Fitting a minibinder to a charged patch on a transcriptional regulator

A surface rich in arginine and lysine poses a chemical problem: water already solvates those charges well, and a binder has to compensate for whatever water it displaces. This site, on a transcriptional regulator from an Actinomycetota bacterium, mixes such basic side chains with glutamates, hydroxyl groups and small hydrophobic patches. Nothing here has been tested at the bench; all structures and effects on binding are computed predictions.

The target sequence, which may be one domain of the protein: MSDEYIKSLARLRGLRLAAGMTLKQVEIKSRGNWKSVVVGSYERGTRHLSLLKAVELCEFYGADISALGQFGESEVSQALVLDLRQLSKLRELPDEIVTITNRLASRITSKRGDRNGTVLSLRELDIETLEVGLGRSTGEVLELLKRRGLLLIERGLPLSH

The starting minibinder, 93 residues long: SLLEEFREIKRQGAELSGEDGLSESAALDVLLTMADQVNEERNGPGDDNALPVLEDPEFIRAAMAAFLSEGFSEEEIARLFRRAKAALRAARQ

A model of the two together, with the target as the first chain:
């Protein structure tokens, strides 16, 4: 787990405590939608917390996902969209991230037969390829793409700004 | 009762592990969750000091009964308590 992910879990616990809720009260007030063991295990980091579940739990506490810091940036959504125009603008830079991402995008568009698109939807296997190619976790890959302006965010999954 | 609460949390932990029975890591989650719940019931959710709960004879007896029924040995349960105490001490650092 990344250090940012661990910090986000500490912030998640902080949201519950700020709401004045025990683990038992979270279970009761959510009418069983959030079990005390599940929330406790999320906070301790023994159970993986997906971005979708993190958003839902933050909403239960009355908070935005940004309250967890960079958590949303460390978790892969169901679909990610690359900005191919921005990627093309950056292709001349001596930048490992740009180089590897450009190579992947070229292979995907070639296989799909869509060479003139301005955006590229990434599947889970594509994201996994970036993880291996960059030697990074999912969250690190997303942050690197975001910092270069390469990642478009679909409605409903806000990034920290 | 404390024993009934332990059985419920233990059942939730078994569902999380996805294994037949309760794994050692899931059992640690159960123990820590129960200690937190007892502590929060006694002292409120703002109290992060659940260590005294792990030393409470009633809590220990309930934990022993629950984990022995899952096939844990007394030595394995003692190790779970040592790991739980270590985790709570590290969280306070």
């Amino acid at each position: 787990m990344s250090d940012e992910y661990i910090k986000s879990l500490a912030r998640l616990r902080g949201l519950r405590l700020a709401a004045g809720m025990t683990l038992k009260q979270v279970e009761i007030k959510s009418r069983g939608n959030w079990k005390s063991v599940v929330v406790g295990s999320y906070e301790r980091g023994t159970r993986h917390l997906s971005l979708l579940k993190a958003v839902e739990l933050c909403e239960f506490y009355g908070a935005d996902i940004s309250a967890l810091g960079q958590f949303g940036e460390s978790e892969v959504s169901q679909a990610l969209v690359l900005d191919l125009r921005q990627l093309s603008k950056l292709r001349e830079l001596p930048d490992e991230i740009v180089t590897i991402t450009n190579r992947l995008a070229s292979r995907i568009t070639s296989k799909r037969g869509d060479r003139n698109g301005t955006v590229l939807s990434l599947r889970e296997l594509d994201i996994e390829t970036l993880e291996v190619g960059l030697g990074r976790s999912t969250g690190e890959v997303l942050e690197l793409l975001k910092r270069r302006g390469l990642l478009l965010i679909e409605r409903g999954l806000p990034l920290s700004h | 009762s404390l024993l009934e609460e332990f059985r419920e949390i233990k059942r939730q932990g078994a569902e999380l592990s996805g294994e037949d029975g309760l794994s050692e890591s899931a059992a640690l989650d159960v123990l820590l969750t129960m200690a937190d719940q007892v502590n929060e019931e006694r002292n409120g959710p703002g109290d992060d000091n659940a260590l005294p709960v792990l030393e409470d004879p009633e809590f220990i007896r309930a934990a022993m009964a629950a984990f022995l029924s899952e096939g844990f040995s007394e030595e394995e349960i003692a190790r779970l308590f040592r790991r739980a105490k270590a985790a709570l001490r590290a969280a306070r650092q």

Each trial makes one or more swaps in the incumbent, the best design so far, and is judged against it. Swaps always refer to the binder, and carry forward only when the variant ranks higher.

Trial 1. Is the p.Glu8Ala/p.Thr33Leu variant worse at binding the target than the incumbent? Prediction: Yes, it is worse. In binder helix 1, Glu8 sits near a like charge, target Glu27. In helix 2, Thr33 rests against target Ser36 and Val37 and hydrogen-bonds to target Arg44. The variant cannot be placed reliably, but losing that hydroxyl may cost more than relieving the repulsion gains.

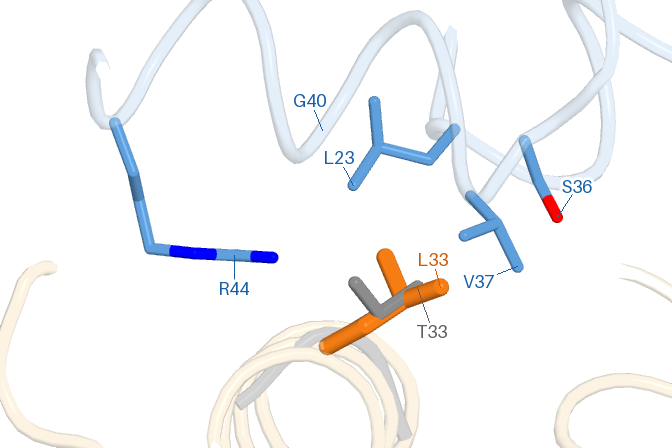
The p.Thr33Leu swap near target Ser36, Val37 and Arg44, with the old side chain gray, the new one orange and target residues blue. These views use one predicted model apiece and draw its polar contacts as dashes; the discussion ignores those that don't recur across predictions.

Trial 2. Should p.Ile9Leu/p.Asp29Glu/p.Glu40Lys go into the affinity-maturation round? Prediction: No; it seems to undermine binding. Binder Ile9 originally touches target Val37, Asp29 pairs with target Arg44, and Glu40 pairs with target Arg16. No dependable pose emerges for the variant. Putting lysine opposite arginine is the likeliest problem, though the three swaps are not separated here.

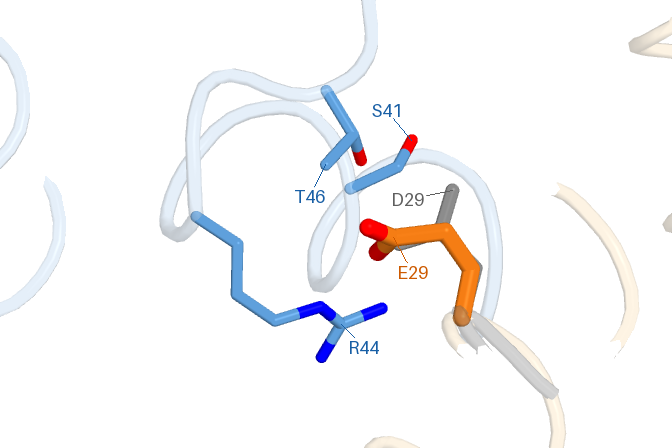
The p.Asp29Glu swap near target Ser41, Arg44 and Thr46, with the variant overlaid on the earlier design's pose.

Trial 3. How should p.Asp29Glu alone rank against the incumbent in binding the target? Prediction: About level with it. The longer acid keeps the salt bridge to target Arg44 and the hydrogen bond to target Thr46, and trades a backbone hydrogen bond with that arginine for a bond to target Ser41. Either carboxylate appears to serve, and the binder keeps Asp29.

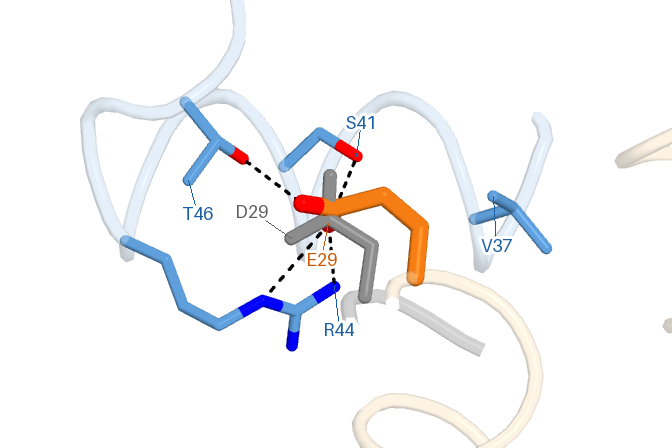
The p.Asp29Glu swap with target Val37, Ser41, Arg44 and Thr46.

Trial 4. Does the p.Pro45Phe variant bind less well than the incumbent? Prediction: No, it is roughly equivalent. Pro45, in a binder loop, lies against target Gly20, Met21 and Thr22. Phenylalanine keeps these neighbors and also reaches target Leu17, but covering more surface brings no clear benefit. Proline stays.

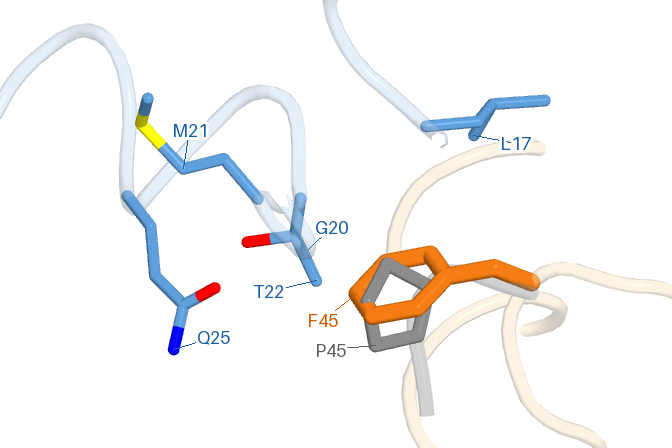
The p.Pro45Phe swap beside target Leu17, Gly20, Met21 and Thr22.

Trial 5. Does p.Asp36Glu belong in the affinity-maturation round? Prediction: Yes; it seems to boost binding. This helix 2 acid keeps its salt bridge to target Arg44 and now also meets target Leu23, while binder Gln37 settles against target Lys24. The extra methylene plausibly adds nonpolar contact without sacrificing the charge pair. The variant becomes the incumbent.

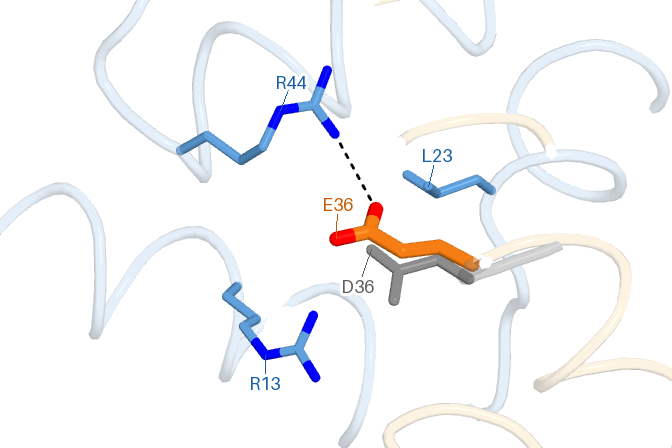
The p.Asp36Glu swap among target Arg13, Leu23 and Arg44.

Trial 6. Where does p.Glu15Tyr/p.Leu16Tyr/p.Glu40Leu rank against the incumbent? Prediction: Far below it. Binder Glu15 has no steady partner, but Leu16 covers target Val37 and Val38, and Glu40 bonds to target Arg16 and the backbone of target Leu23. With no trustworthy pose for the variant, crowding at the valines and loss of the acid are both possible causes.

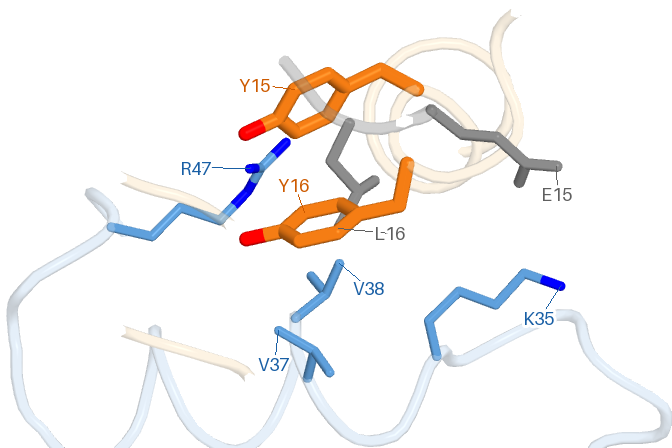
The p.Leu16Tyr and p.Glu15Tyr swaps near target Lys35, Val37, Val38 and Arg47.

Trial 7. Is p.Glu15Lys/p.Glu36Lys a poorer binder than the incumbent? Prediction: Yes, it is much poorer. Both swaps reverse a charge, and the variant's position on the target is uncertain. Binder Glu36 pairs with target Arg44 whereas Glu15 makes no lasting contact, so repulsion at position 36 is the more natural suspect.

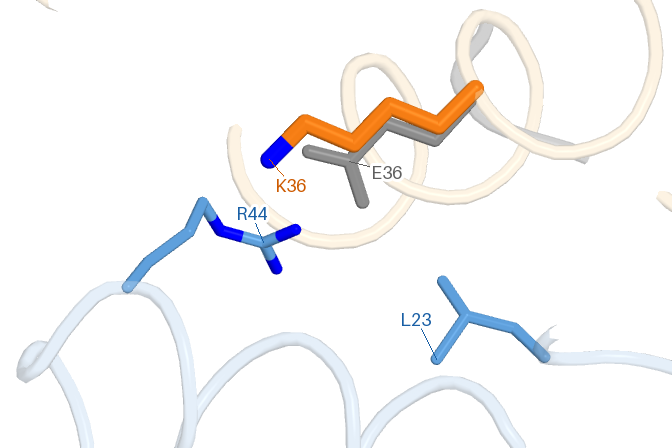
The p.Glu36Lys swap near target Leu23 and Arg44, with the variant overlaid on the earlier design's pose.

Trial 8. Should p.Gly46Thr/p.Pro57Glu go forward into affinity maturation? Prediction: Yes; it appears to strengthen binding. Neither site explains this directly: binder loop residue 46 only grazes target Arg13 and Leu17 before and after, and residue 57, in helix 4, has no steady target contact. Elsewhere, binder Asp47 gains a salt bridge to target Arg13, and binder Glu36 exchanges target Arg44 for Arg16 while nearing target Glu43. The benefit may come from this rearranged charge network. Both swaps join the incumbent.

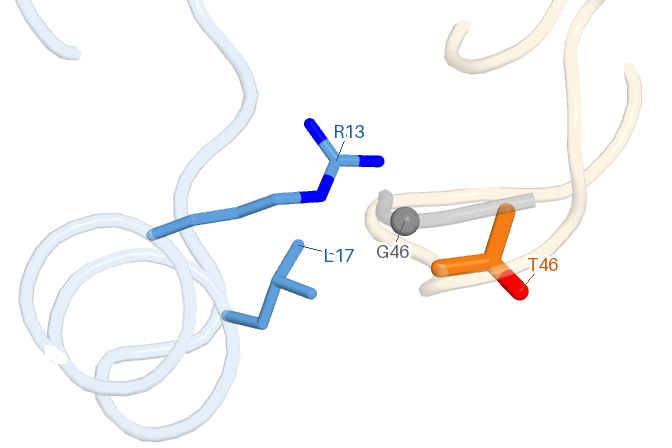
The p.Gly46Thr swap beside target Arg13 and Leu17.

Trial 9. How does p.Leu32Gln/p.Glu36Asp/p.Glu40Leu compare with the incumbent in binding? Prediction: It ranks far below. Along binder helix 2, Gln32 still leans on target Arg44, and Asp36 retains the incumbent's salt bridges to target Arg13 and Arg16. Leu40 touches target Leu17 and Thr22 but forfeits the bridge to target Arg16 and the hydrogen bond to the target's Leu23 backbone. That makes position 40 the leading suspect, though it is not isolated.

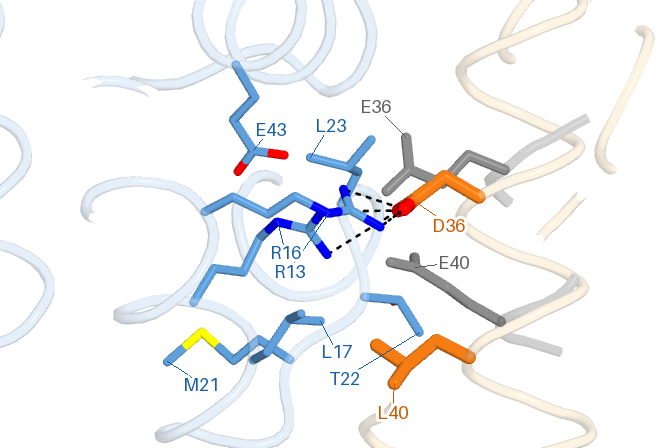
The p.Glu36Asp and p.Glu40Leu swaps with target Arg13, Arg16, Leu17, Thr22 and Leu23.

Trial 10. Is the p.Glu5Gln/p.Gln37Met/p.Ala87Arg variant worse at binding than the incumbent? Prediction: No, it is better. In binder helix 2, Met37 gives up glutamine's hydrogen bond to target Ser36 and nestles against target Leu23, Lys24 and Ser36. A flexible nonpolar chain may suit the leucine and the lysine's hydrocarbon stem. Binder Gln5 loses a salt bridge to target Lys24, and Arg87, in helix 5, only brushes target Arg44 and Thr46. No single swap can take the credit, and all three carry forward.

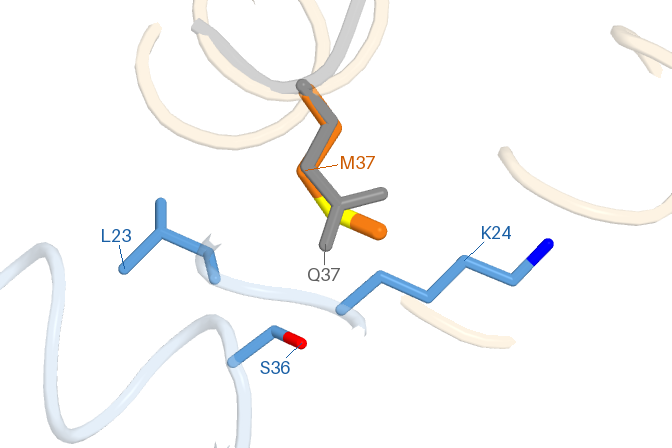
The p.Gln37Met swap against target Leu23, Lys24 and Ser36.

Trial 11. Should affinity maturation take up p.Leu16Gln/p.Ser17Leu/p.Ala78Asp? Prediction: No; it seems to weaken binding. Binder Leu16 spans target Val37 and Val38, whereas glutamine lies against target Val38 and Arg47. A polar amide is probably a poorer match for the valines. Binder positions 17 and 78 make no steady target contact, though they could act through the fold.

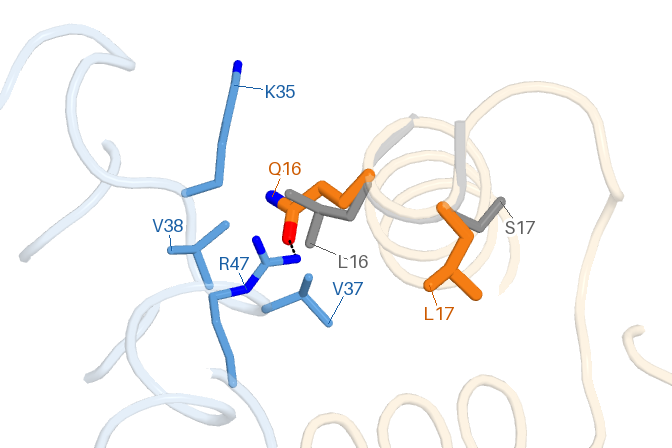
The p.Leu16Gln and p.Ser17Leu swaps near target Val37, Val38 and Arg47.

Trial 12. How should p.Gln12His/p.Leu16Gln/p.Met34Ala be ranked against the incumbent? Prediction: Far below it. In binder helix 1, Gln12 hydrogen-bonds to target Glu27 and the backbone of target Ser36 and Val37. Histidine stays in contact but makes none of these bonds, and binder Gln16 leaves the valines for target Arg47. Binder Met34 has no steady target partner, so trimming it may disturb the binder's own packing.

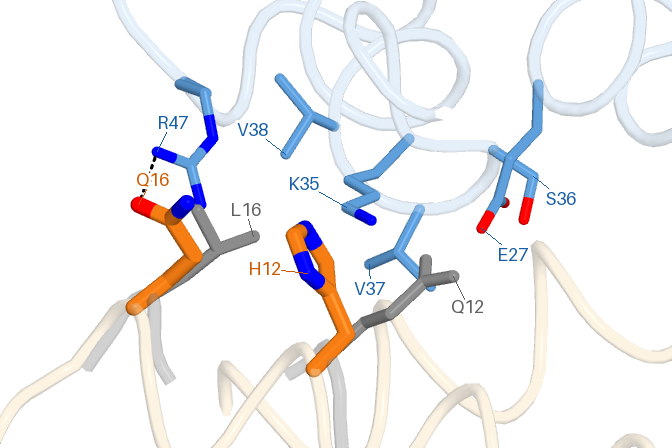
The p.Gln12His and p.Leu16Gln swaps with target Glu27, Lys35, Val37 and Arg47.

Trial 13. Does p.Gln12His/p.Leu16Gln/p.Ser17Leu bind worse than the incumbent? Prediction: Yes, it does. Binder His12 again lacks glutamine's hydrogen bonds, touching only target Lys35. Binder Gln16 meets target Val38 and bonds to target Arg47, while Leu17 of the binder finds no steady partner. The drop is milder than in trial 12, hinting that p.Met34Ala adds to the damage there.

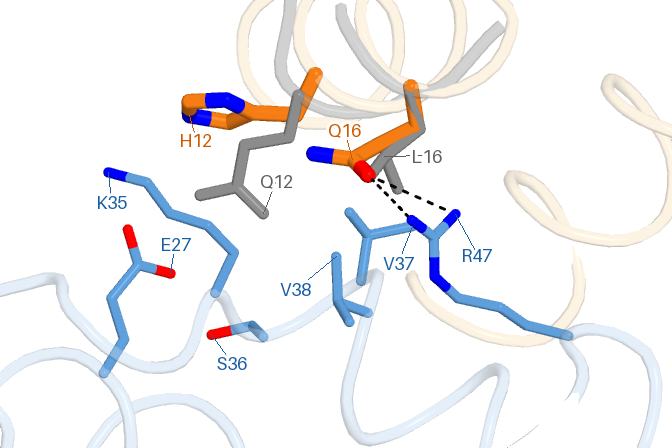
The p.Gln12His and p.Leu16Gln swaps near target Lys35, Ser36, Val38 and Arg47.

Trial 14. Should p.Gln12His by itself enter the affinity-maturation round? Prediction: No; it appears to undermine binding. Histidine only skims target Glu27, Lys35 and Val37, and binder Leu16 slips off target Val37. The likely reason is that a rigid ring cannot place its hydrogen-bonding groups where glutamine's flexible amide does.

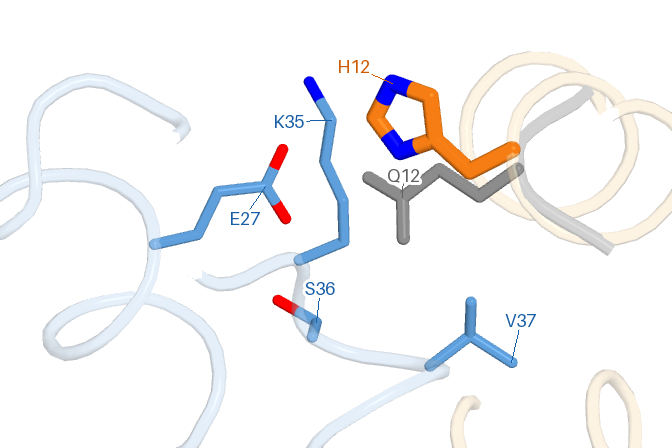
The p.Gln12His swap facing target Glu27, Lys35, Ser36 and Val37.

Trial 15. Where does p.Gly13Ala stand relative to the incumbent? Prediction: About level. Either residue at this helix 1 position makes only glancing contact with target Val37. Binder Gln12 and Leu16 lose their contacts with that valine at no evident cost, which the contacts alone do not explain. Glycine stays.

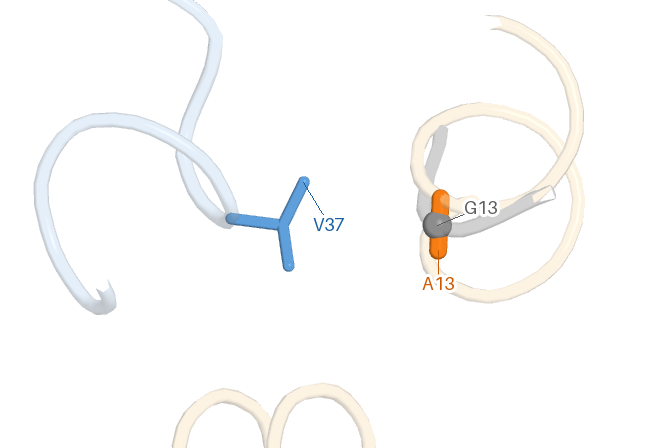
The p.Gly13Ala swap next to target Val37.

Trial 16. Is the p.Asp47Thr variant a weaker binder than the incumbent? Prediction: Yes, it is weaker. In the binder loop, Asp47 forms a salt bridge with target Arg13 and rests on target Leu17. Neutral threonine hardly reaches either, suggesting that the charge pair helps hold this loop to the target.

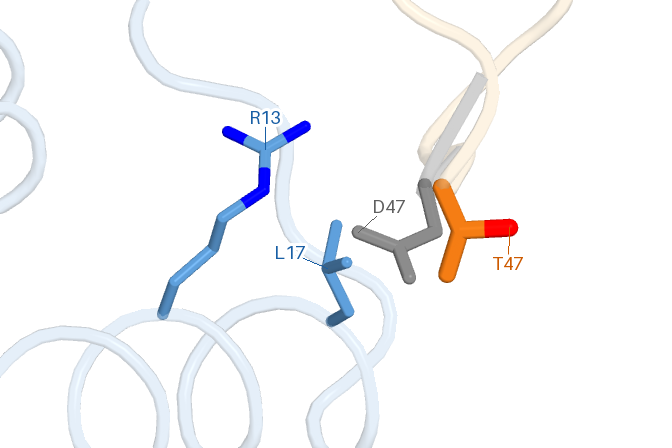
The p.Asp47Thr swap beside target Arg13 and Leu17.

Trial 17. Should p.Glu40Leu alone go into affinity maturation? Prediction: No; it seems to undermine binding severely. Binder Glu40 pairs with target Arg16, lies against target Thr22 and hydrogen-bonds to the backbone of target Leu23. Leucine's side chain can make neither polar interaction, and the variant has no reliable pose. This swap could by itself account for the large losses in trials 6 and 9.

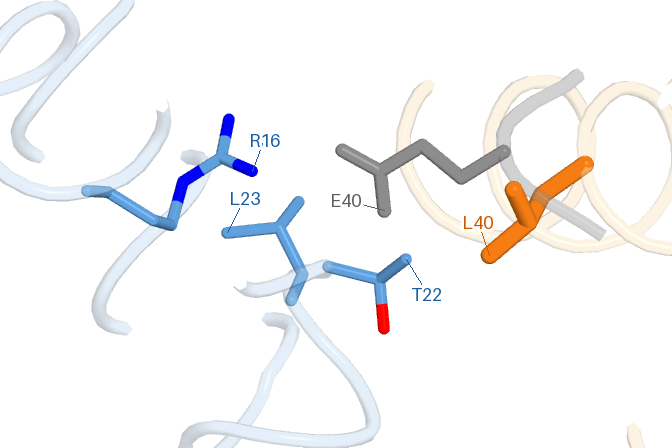
The p.Glu40Leu swap with target Arg16, Thr22 and Leu23.

Trial 18. How does p.Gly13Ala/p.Ser17Leu rank against the incumbent? Prediction: Roughly level with it. Binder Ala13 remains at the fringe of target Val37, and binder Leu17 makes no steady target contact. Binder Gln12 and Leu16 again loosen from that valine without a clear penalty. Both swaps seem tolerated, but neither is kept.

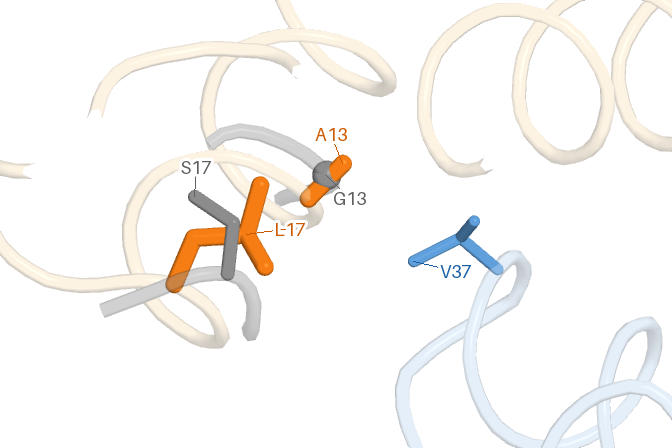
The p.Gly13Ala and p.Ser17Leu swaps near target Val37.

The best design overall comes from trial 10 and carries p.Glu5Gln/p.Asp36Glu/p.Gln37Met/p.Gly46Thr/p.Pro57Glu/p.Ala87Arg. It is predicted to bind far better than the start, and its interface is modelled with confidence.

Its sequence: SLLEQFREIKRQGAELSGEDGLSESAALDVLLTMAEMVNEERNGPTDDNALPVLEDEEFIRAAMAAFLSEGFSEEEIARLFRRAKARLRAARQ

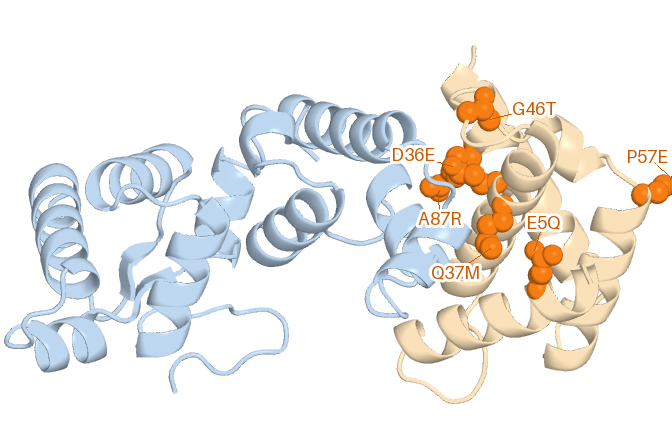
The whole final complex, with the target pale blue, the binder pale orange and side chains that differ from the start as orange spheres.

What does this target want from a binder? The predictions favor acids facing its arginines. The clearest case is binder Glu40, which engages both target Arg16 and the target backbone, followed by Asp47 opposite target Arg13. At binder position 36, glutamate is preferred to aspartate, and in the final model it reaches target Arg13, Arg16 and Leu23. At position 29, either acid suits target Arg44.

Around those charges, the predictions favor glutamine at binder position 12, bonding to target Glu27 and the nearby backbone. With less certainty, because the evidence comes from combined swaps, they favor leucine at 16 over the target's valines, threonine at 33 by target Arg44, methionine at 37 against target Leu23 and Lys24, and threonine at 46 in the loop. Added bulk at binder positions 13, 17 and 45 brings no predicted gain. The changes to avoid are histidine at 12, loss of the acid at 47, probably lysine at 36 or 40, and above all leucine in place of Glu40.